Engineer: The target is UPF0235 protein ED208_08340, from Gammaproteobacteria.

Target sequence: MSAPLRLPLKVAPKASRNAVTGWMGETLKLSVTVAPEKGKANQAVVDLLCEVLHLPKSAVRIVRGETSTSKLAEIDGLDAQELHRRLSR

Starting minibinder, 89 residues: DEEEFDEDDAMFRVIFRALQEIMAAGEPPEFKSPRLRAFYRRLRRAAKKGDRREARRLYRQLTREDREAADELVDTLMDALLRIEERRR

Predicted complex (target, then binder):
């Protein structure tokens, strides 16, 4: 069992769609449609990452910045190379 | 490379890079708190000297003492980095 990937995120809430919107250095930019209310943004972020990376919900969690737009996710079952591959179409 | 790399170190990596970009571009972060402005000056001084170890120590100490302040620091630095990226378009 390998160590989890730690992925920094910058999240824009109240956007027009849930999407990966690009990179800022090593930080992945995301947009979510939900308001920045407690926990709703975090769940939307987890759901988006699981969808785009094809991972189960149990593989992704927010471990820093739970109440902030700058967050850290932990992801099991991918390394950085595979992450970048899955984010490309 | 795995090891004792924790969530604080992952976040520190992100903000240290952001700090270097901010200093090079001359985009001052906007802290509301005098405490965080003073802390930022210490952090910037360490980064300017190339003293990554001291910068890491300062960040980790802030996180232990006041996690909310550490999250605000991160958010403010990442907001400044976003402004730099928006100017480059």
């Amino acid at each position: 069992m390998s160590a989890p990937l730690r992925l920094p995120l910058k999240v824009a809430p109240k956007a027009s769609r849930n999407a990966v919107t690009g990179w800022m250095g090593e930080t992945l930019k995301l947009s979510v449609t939900v308001a920045p209310e407690k926990g709703k943004a975090n769940q939307a972020v987890v759901d988006l990452l699981c969808e785009v990376l094809h991972l189960p919900k149990s593989a992704v969690r927010i471990v820093r910045g739970e109440t902030s737009t700058s967050k850290l996710a932990e992801i099991d079952g991918l390394d950085a190379q595979e992450l970048h591959r899955r984010l490309s179409r | 490379d795995e090891e004792e790399f924790d969530e604080d170190d992952a976040m520190f990596r992100v903000i240290f890079r952001a700090l270097q970009e901010i200093m090079a571009a001359g985009e001052p972060p906007e802290f509301k708190s005098p405490r965080l402005r003073a802390f930022y000056r210490r952090l910037r001084r360490a980064a300017k000297k190339g003293d990554r170890r001291e910068a890491r120590r300062l960040y980790r100490q802030l996180t232990r003492e006041d996690r909310e302040a550490a999250d605000e620091l991160v958010d403010t630095l990442m907001d400044a980095l976003l402004r730099i990226e928006e100017r480059r378009r």

Where does the binder sit?

Analyst: Its helices 1 and 4 lie against the target's strands and neighbouring loops. There the target offers nonpolar Pro8, Met24 and Leu72 among charged Arg6, Lys10, Glu26 and Arg64. All structures and outcomes here are computed, not measured. Each variant is compared with the template, the best design so far.

Engineer: What happens with binder mutations Met11 to Tyr and Val14 to Asn? In helix 1, Met11 rests against target Arg64 and Leu72, and Val14 against target Pro8.

Analyst: The modelled interface deteriorates sharply. Tyr11 adds target Pro8, while Asn14 leaves it for target Glu26 and a hydrogen bond to Thr27. Binder Asp8 loses its salt bridge. Extra bulk or polarity may disturb this nonpolar patch.

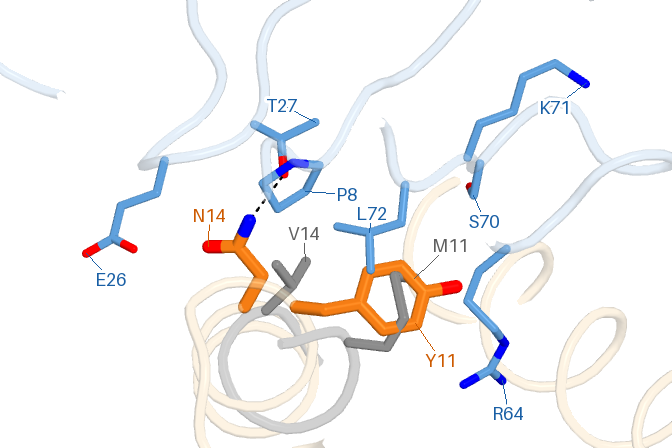
Met11 to Tyr and Val14 to Asn near target Pro8, Thr27 and Leu72, with old side chains gray, new ones orange and target residues blue. Throughout, dashed lines are the polar contacts of just the one model drawn; the text goes by what most predictions agree on, which may be fewer bonds.

Engineer: And Glu2 to Lys with Asp8 to Ala? Glu2, in the opening loop, has no stable partner, while Asp8 in helix 1 forms a salt bridge with target Arg64.

Analyst: The pair is predicted to be tolerated, and the template stays. Neither new residue holds a target contact, so that bridge seems dispensable.

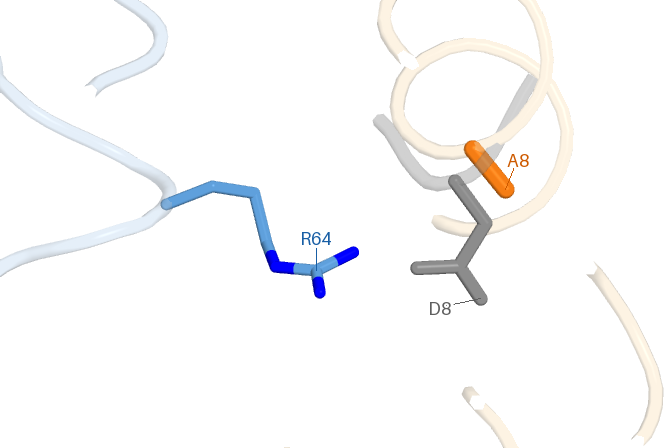
Asp8 to Ala beside target Arg64.

Engineer: What about Arg67 to Phe and Asp75 to Phe, in helix 4? Arg67 lies against the similarly charged target Arg64. Asp75 pairs with target Lys10 and hydrogen-bonds to Ser68, Thr69 and Ser70.

Analyst: This is expected to hurt badly. The binder cannot be placed reliably, so its new contacts are unknown. A large nonpolar ring plausibly suits Asp75's polar surroundings poorly, though either mutation could be responsible.

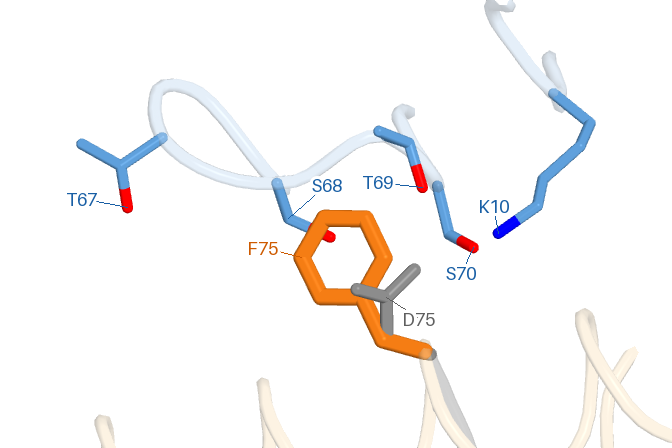
Asp75 to Phe, overlaid on the template's pose, near target Lys10, Ser68, Thr69 and Ser70.

Engineer: How do Ala10 to Leu and Met11 to Trp fare? Both original residues touch target Leu72, with Ala10 also meeting target Arg6, and Met11 target Arg64.

Analyst: They are predicted to be damaging. Leu10 keeps only target Leu72, while Trp11 spreads further, onto target Pro8, Ser70 and Lys71. Touching more need not mean fitting better, and these larger side chains may crowd helix 1.

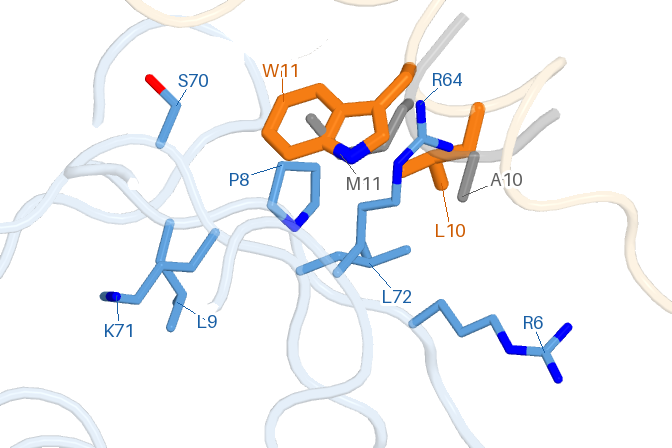
Ala10 to Leu and Met11 to Trp among target Arg6, Pro8, Arg64 and Leu72.

Engineer: Take Arg13 to Gln with Asp75 to Ser. Arg13 in helix 1 bridges to target Glu26, and Asp75 has its polar network around target Ser70.

Analyst: The modelled interface holds level. Gln13 has no lasting contact, and Ser75 only grazes the aspartate's partners. Neither original side chain appears essential, which suggests that any trouble from Phe75 involves its bulk or nonpolar character more than lost bonds.

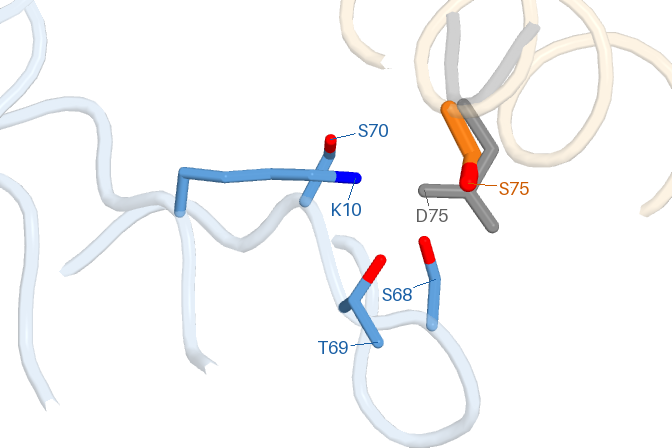
Asp75 to Ser with target Lys10, Ser68, Thr69 and Ser70.

Engineer: What of Asp71 to Met and Met78 to Phe? In helix 4, Asp71 skims target Gly65 and Ser68, and Met78 sits against target Lys10 and Thr27.

Analyst: Severe damage is predicted, with no dependable docking arrangement. A rigid ring may not fit where flexible methionine does, but the loss of Asp71 could matter too.

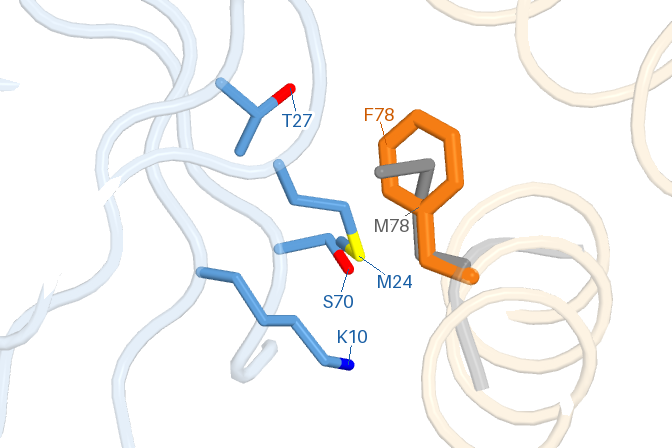
Met78 to Phe, overlaid on the template's pose, near target Lys10, Met24, Thr27 and Ser70.

Engineer: And Ala10 to Asp with Glu85 to Trp? Ala10 touches target Arg6 and Leu72. Glu85, late in helix 4, touches target Met24 and pairs with Lys29.

Analyst: Together they are predicted to be tolerated, without displacing the template. Asp10 keeps its neighbours and gains a salt bridge to target Arg6, while Trp85 covers target Met24 and Gly25. The bridges to target Lys29 and from binder Arg13 disappear, so gains and losses may cancel.

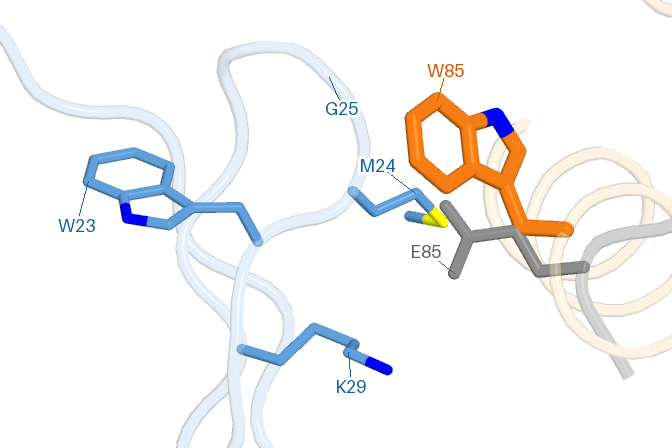
Glu85 to Trp near target Met24, Gly25 and Lys29.

Engineer: What about Glu4 to Asp and Leu81 to Tyr? Glu4 is a loop residue without a regular partner, and Leu81 in helix 4 leans on target Met24.

Analyst: The modelled interface improves, and this variant becomes the template. Tyr81 keeps target Met24 and hydrogen-bonds to the backbone of Gly25, although binder Arg17 loses its bridge to target Glu26. Asp4 remains unengaged, so tyrosine, which combines a packing surface with a polar tip, is the likelier contributor, though its effect is not isolated.

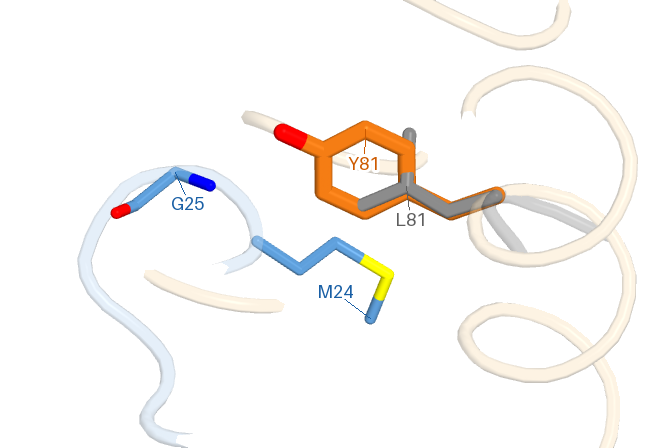
Leu81 to Tyr beside target Met24 and Gly25.

Engineer: From there, how do Phe5 to Asn and Tyr81 to Ser do? The loop backbone at Phe5 hydrogen-bonds to target Arg6, and Tyr81 has the contacts just described.

Analyst: They are expected to hurt. Asn5 merely brushes target Arg64, and Ser81 scarcely reaches target Met24. Binder Asp6 and Glu7 take up contact with target Arg6, while binder Met11 loses target Arg64. Lost packing at 81 and a rearranged loop are both plausible causes.

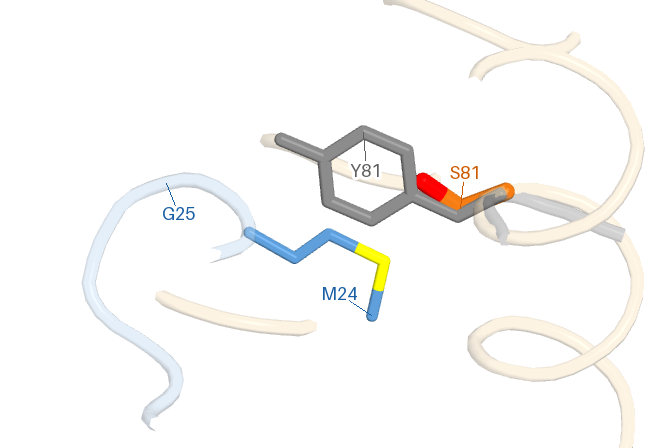
Tyr81 to Ser beside target Met24 and Gly25.

Engineer: Consider Asp71 to Tyr with Asp75 to His. In this template, Asp71 bridges to target Arg64, while Asp75 touches target Ser68 and hydrogen-bonds to Thr69 and Ser70.

Analyst: That is predicted to be highly damaging, leaving the binder's position uncertain. Rings replace small acidic side chains near positively charged target residues, so crowding or lost attraction may be responsible.

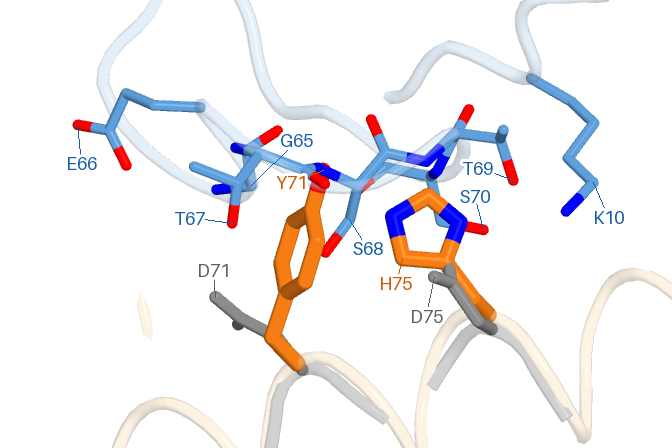
Asp71 to Tyr and Asp75 to His, overlaid on the template's pose, near target Lys10 and Gly65 through Ser70.

Engineer: And Ala10 to Val with Tyr59 to Phe? Ala10 still meets target Arg6 and Leu72, and Tyr59 in helix 3 hydrogen-bonds to target Arg64.

Analyst: Little change is expected. Val10 contacts target Pro8 and Leu72, Phe59 hardly reaches target Arg64, and binder Phe5 loses its backbone hydrogen bond. Position 10 apparently accepts modest growth, and the hydroxyl at 59 seems optional.

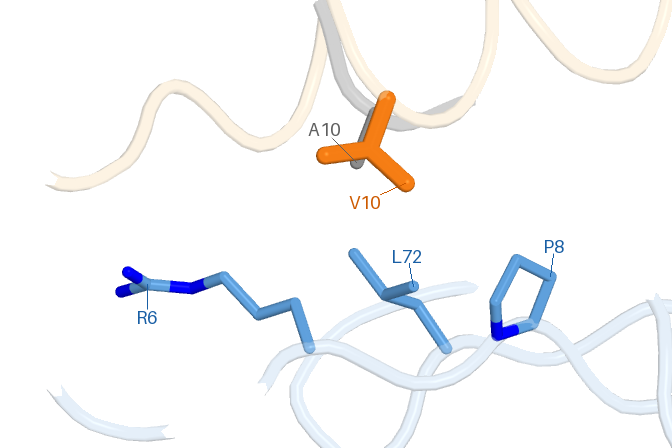
Ala10 to Val among target Arg6, Pro8 and Leu72.

Engineer: What comes of Arg13 to Tyr and Leu82 to Met? Arg13 pairs with target Glu26, and Leu82 in helix 4 rests on target Met24.

Analyst: The modelled interface deteriorates greatly. Tyr13 only skims target Glu26, while Met82 touches target Lys10 and Met24. Binder Met78 loses target Lys10, and Tyr81 loses its hydrogen bond. Since glutamine is tolerated at 13, the missing salt bridge is an unlikely explanation alone; disturbed packing along helix 4 may contribute.

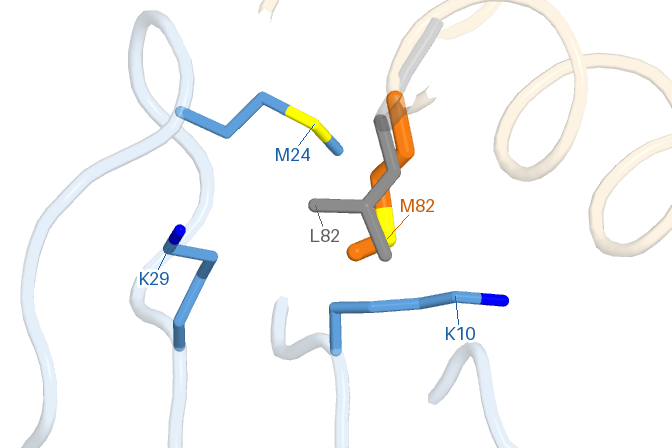
Leu82 to Met near target Lys10, Met24 and Lys29.

Engineer: How about Glu7 to Pro and Glu68 to Lys? Glu7, early in helix 1, touches target Val63, Arg64 and Leu72, close to the negative Glu74. Glu68 in helix 4 has no settled contact.

Analyst: This variant is predicted to be advantageous and becomes the template. Pro7 nestles against target Arg6, Val63 and Arg64, while Lys68 stays free of lasting contacts. Proline often suits a helix's start and here removes a likely repulsion, though both mutations make the binder less negative and could share the credit. Binder Arg67 and Tyr81 lose hydrogen bonds to the target backbone, so those appear nonessential.

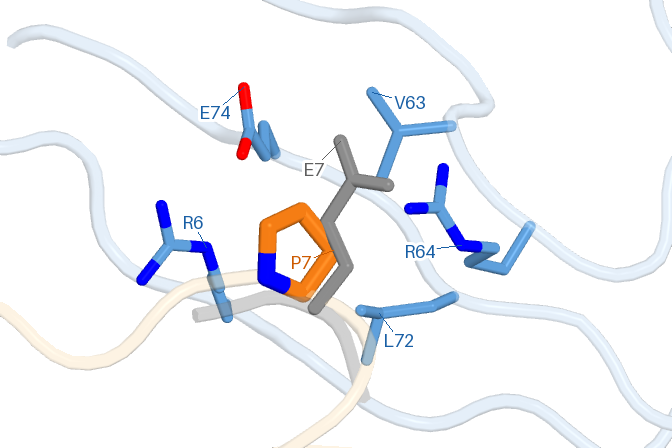
Glu7 to Pro near target Arg6, Val63, Arg64 and Glu74.

Engineer: What about Ala38 to Arg and Leu82 to Glu? Ala38 in helix 2 has no consistent partner, and Leu82 lies on target Met24.

Analyst: They are expected neither to help nor to hurt. Arg38 finds no partner either. Glu82 keeps target Met24 and bridges to Lys10 and Lys29, and binder Glu86 also pairs with that Lys29. The cost of stripping water from these charges may offset their attraction.

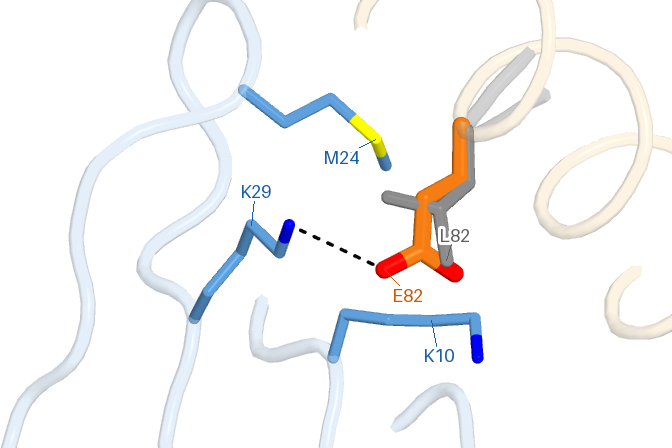
Leu82 to Glu near target Lys10, Met24 and Lys29.

Engineer: And Asp6 to Gly with Glu85 to Leu? Asp6 in the loop grazes target Arg6, and Glu85 contacts target Met24.

Analyst: The prediction is essentially unchanged, so the template stays. Both replacements keep those contacts, and binder Met78 also reaches target Met24. Position 85 seems not to need a charge.

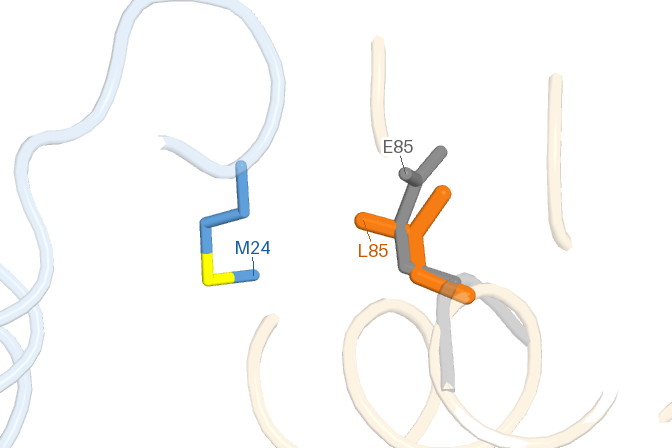
Glu85 to Leu beside target Met24.

Engineer: How do Val14 to Leu and Met78 to Ile fare? Val14 sits on target Pro8, and Met78 now on target Thr27 and Ser70.

Analyst: They are predicted to be very damaging. Leu14 retains target Pro8, Ile78 trades target Thr27 for Lys10 while keeping Ser70, and binder Glu85 leaves target Met24. Both positions remain nonpolar, so shape probably matters at one or both.

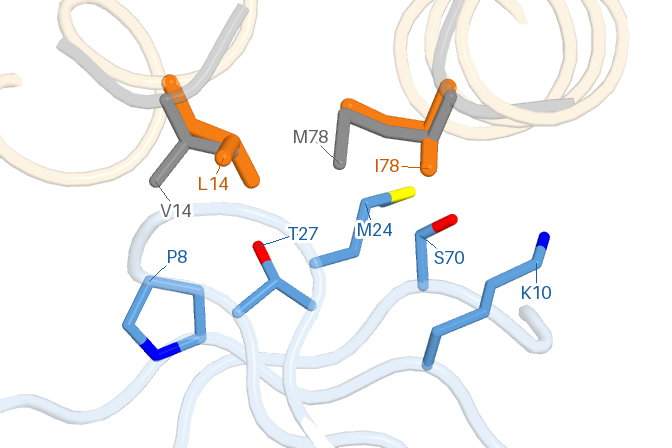
Val14 to Leu and Met78 to Ile among target Pro8, Lys10, Thr27 and Ser70.

Engineer: What of Met11 to Glu with Arg17 to Tyr? Met11 lies against target Arg64 and Leu72, and Arg17, further along helix 1, just brushes target Gly25.

Analyst: The modelled interface deteriorates steeply. Both new residues keep the same neighbours, and binder Tyr81 even regains its hydrogen bond, so the contacts do not explain this. Burying a charge against target Leu72 is one possible cost.

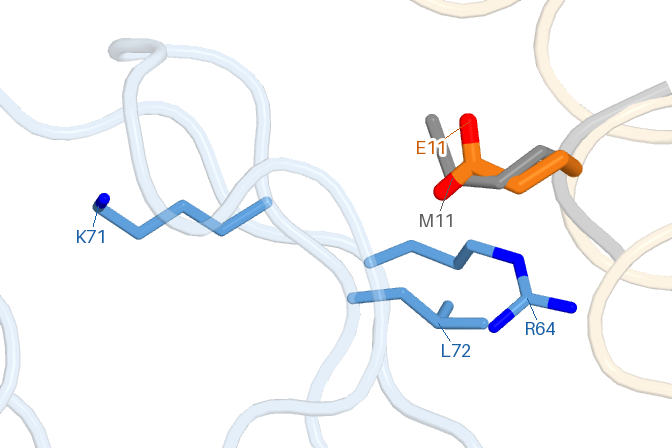
Met11 to Glu near target Arg64, Lys71 and Leu72.

Engineer: Which design is best overall?

Analyst: The one carrying Glu4 to Asp, Glu7 to Pro, Glu68 to Lys and Leu81 to Tyr. It is predicted to be far better than the start, with a confidently modelled interface.

Final sequence: DEEDFDPDDAMFRVIFRALQEIMAAGEPPEFKSPRLRAFYRRLRRAAKKGDRREARRLYRQLTREDRKAADELVDTLMDAYLRIEERRR

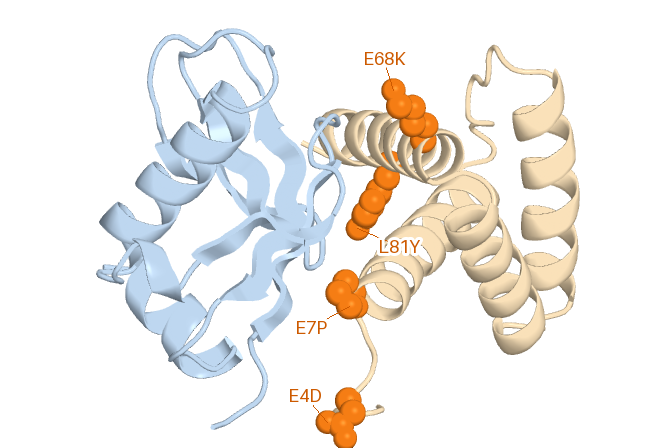
The final complex, with the target pale blue, the binder pale orange and side chains that differ from the start as orange spheres.

Engineer: So what does this target want from a binder?

Analyst: The predictions favor closely fitted nonpolar side chains: Met11 against target Arg64 and Leu72, Val14 against target Pro8, and Met78 against target Thr27 and Ser70. Every variant altering these fares worse, although paired mutations leave individual blame uncertain. Around them, the favored design has Pro7 in place of an acid near target Glu74, and Tyr81 covering target Met24. Position 10 appears to suit a compact residue, 75 a small polar one, and 71 is safest as aspartate.

The predictions argue against rings at 11, 71, 75 and 78, a negative charge at 11, and shrinking 81 to serine. Positions 8 and 85 look more forgiving, and extra salt bridges at the edges bring no clear predicted gain.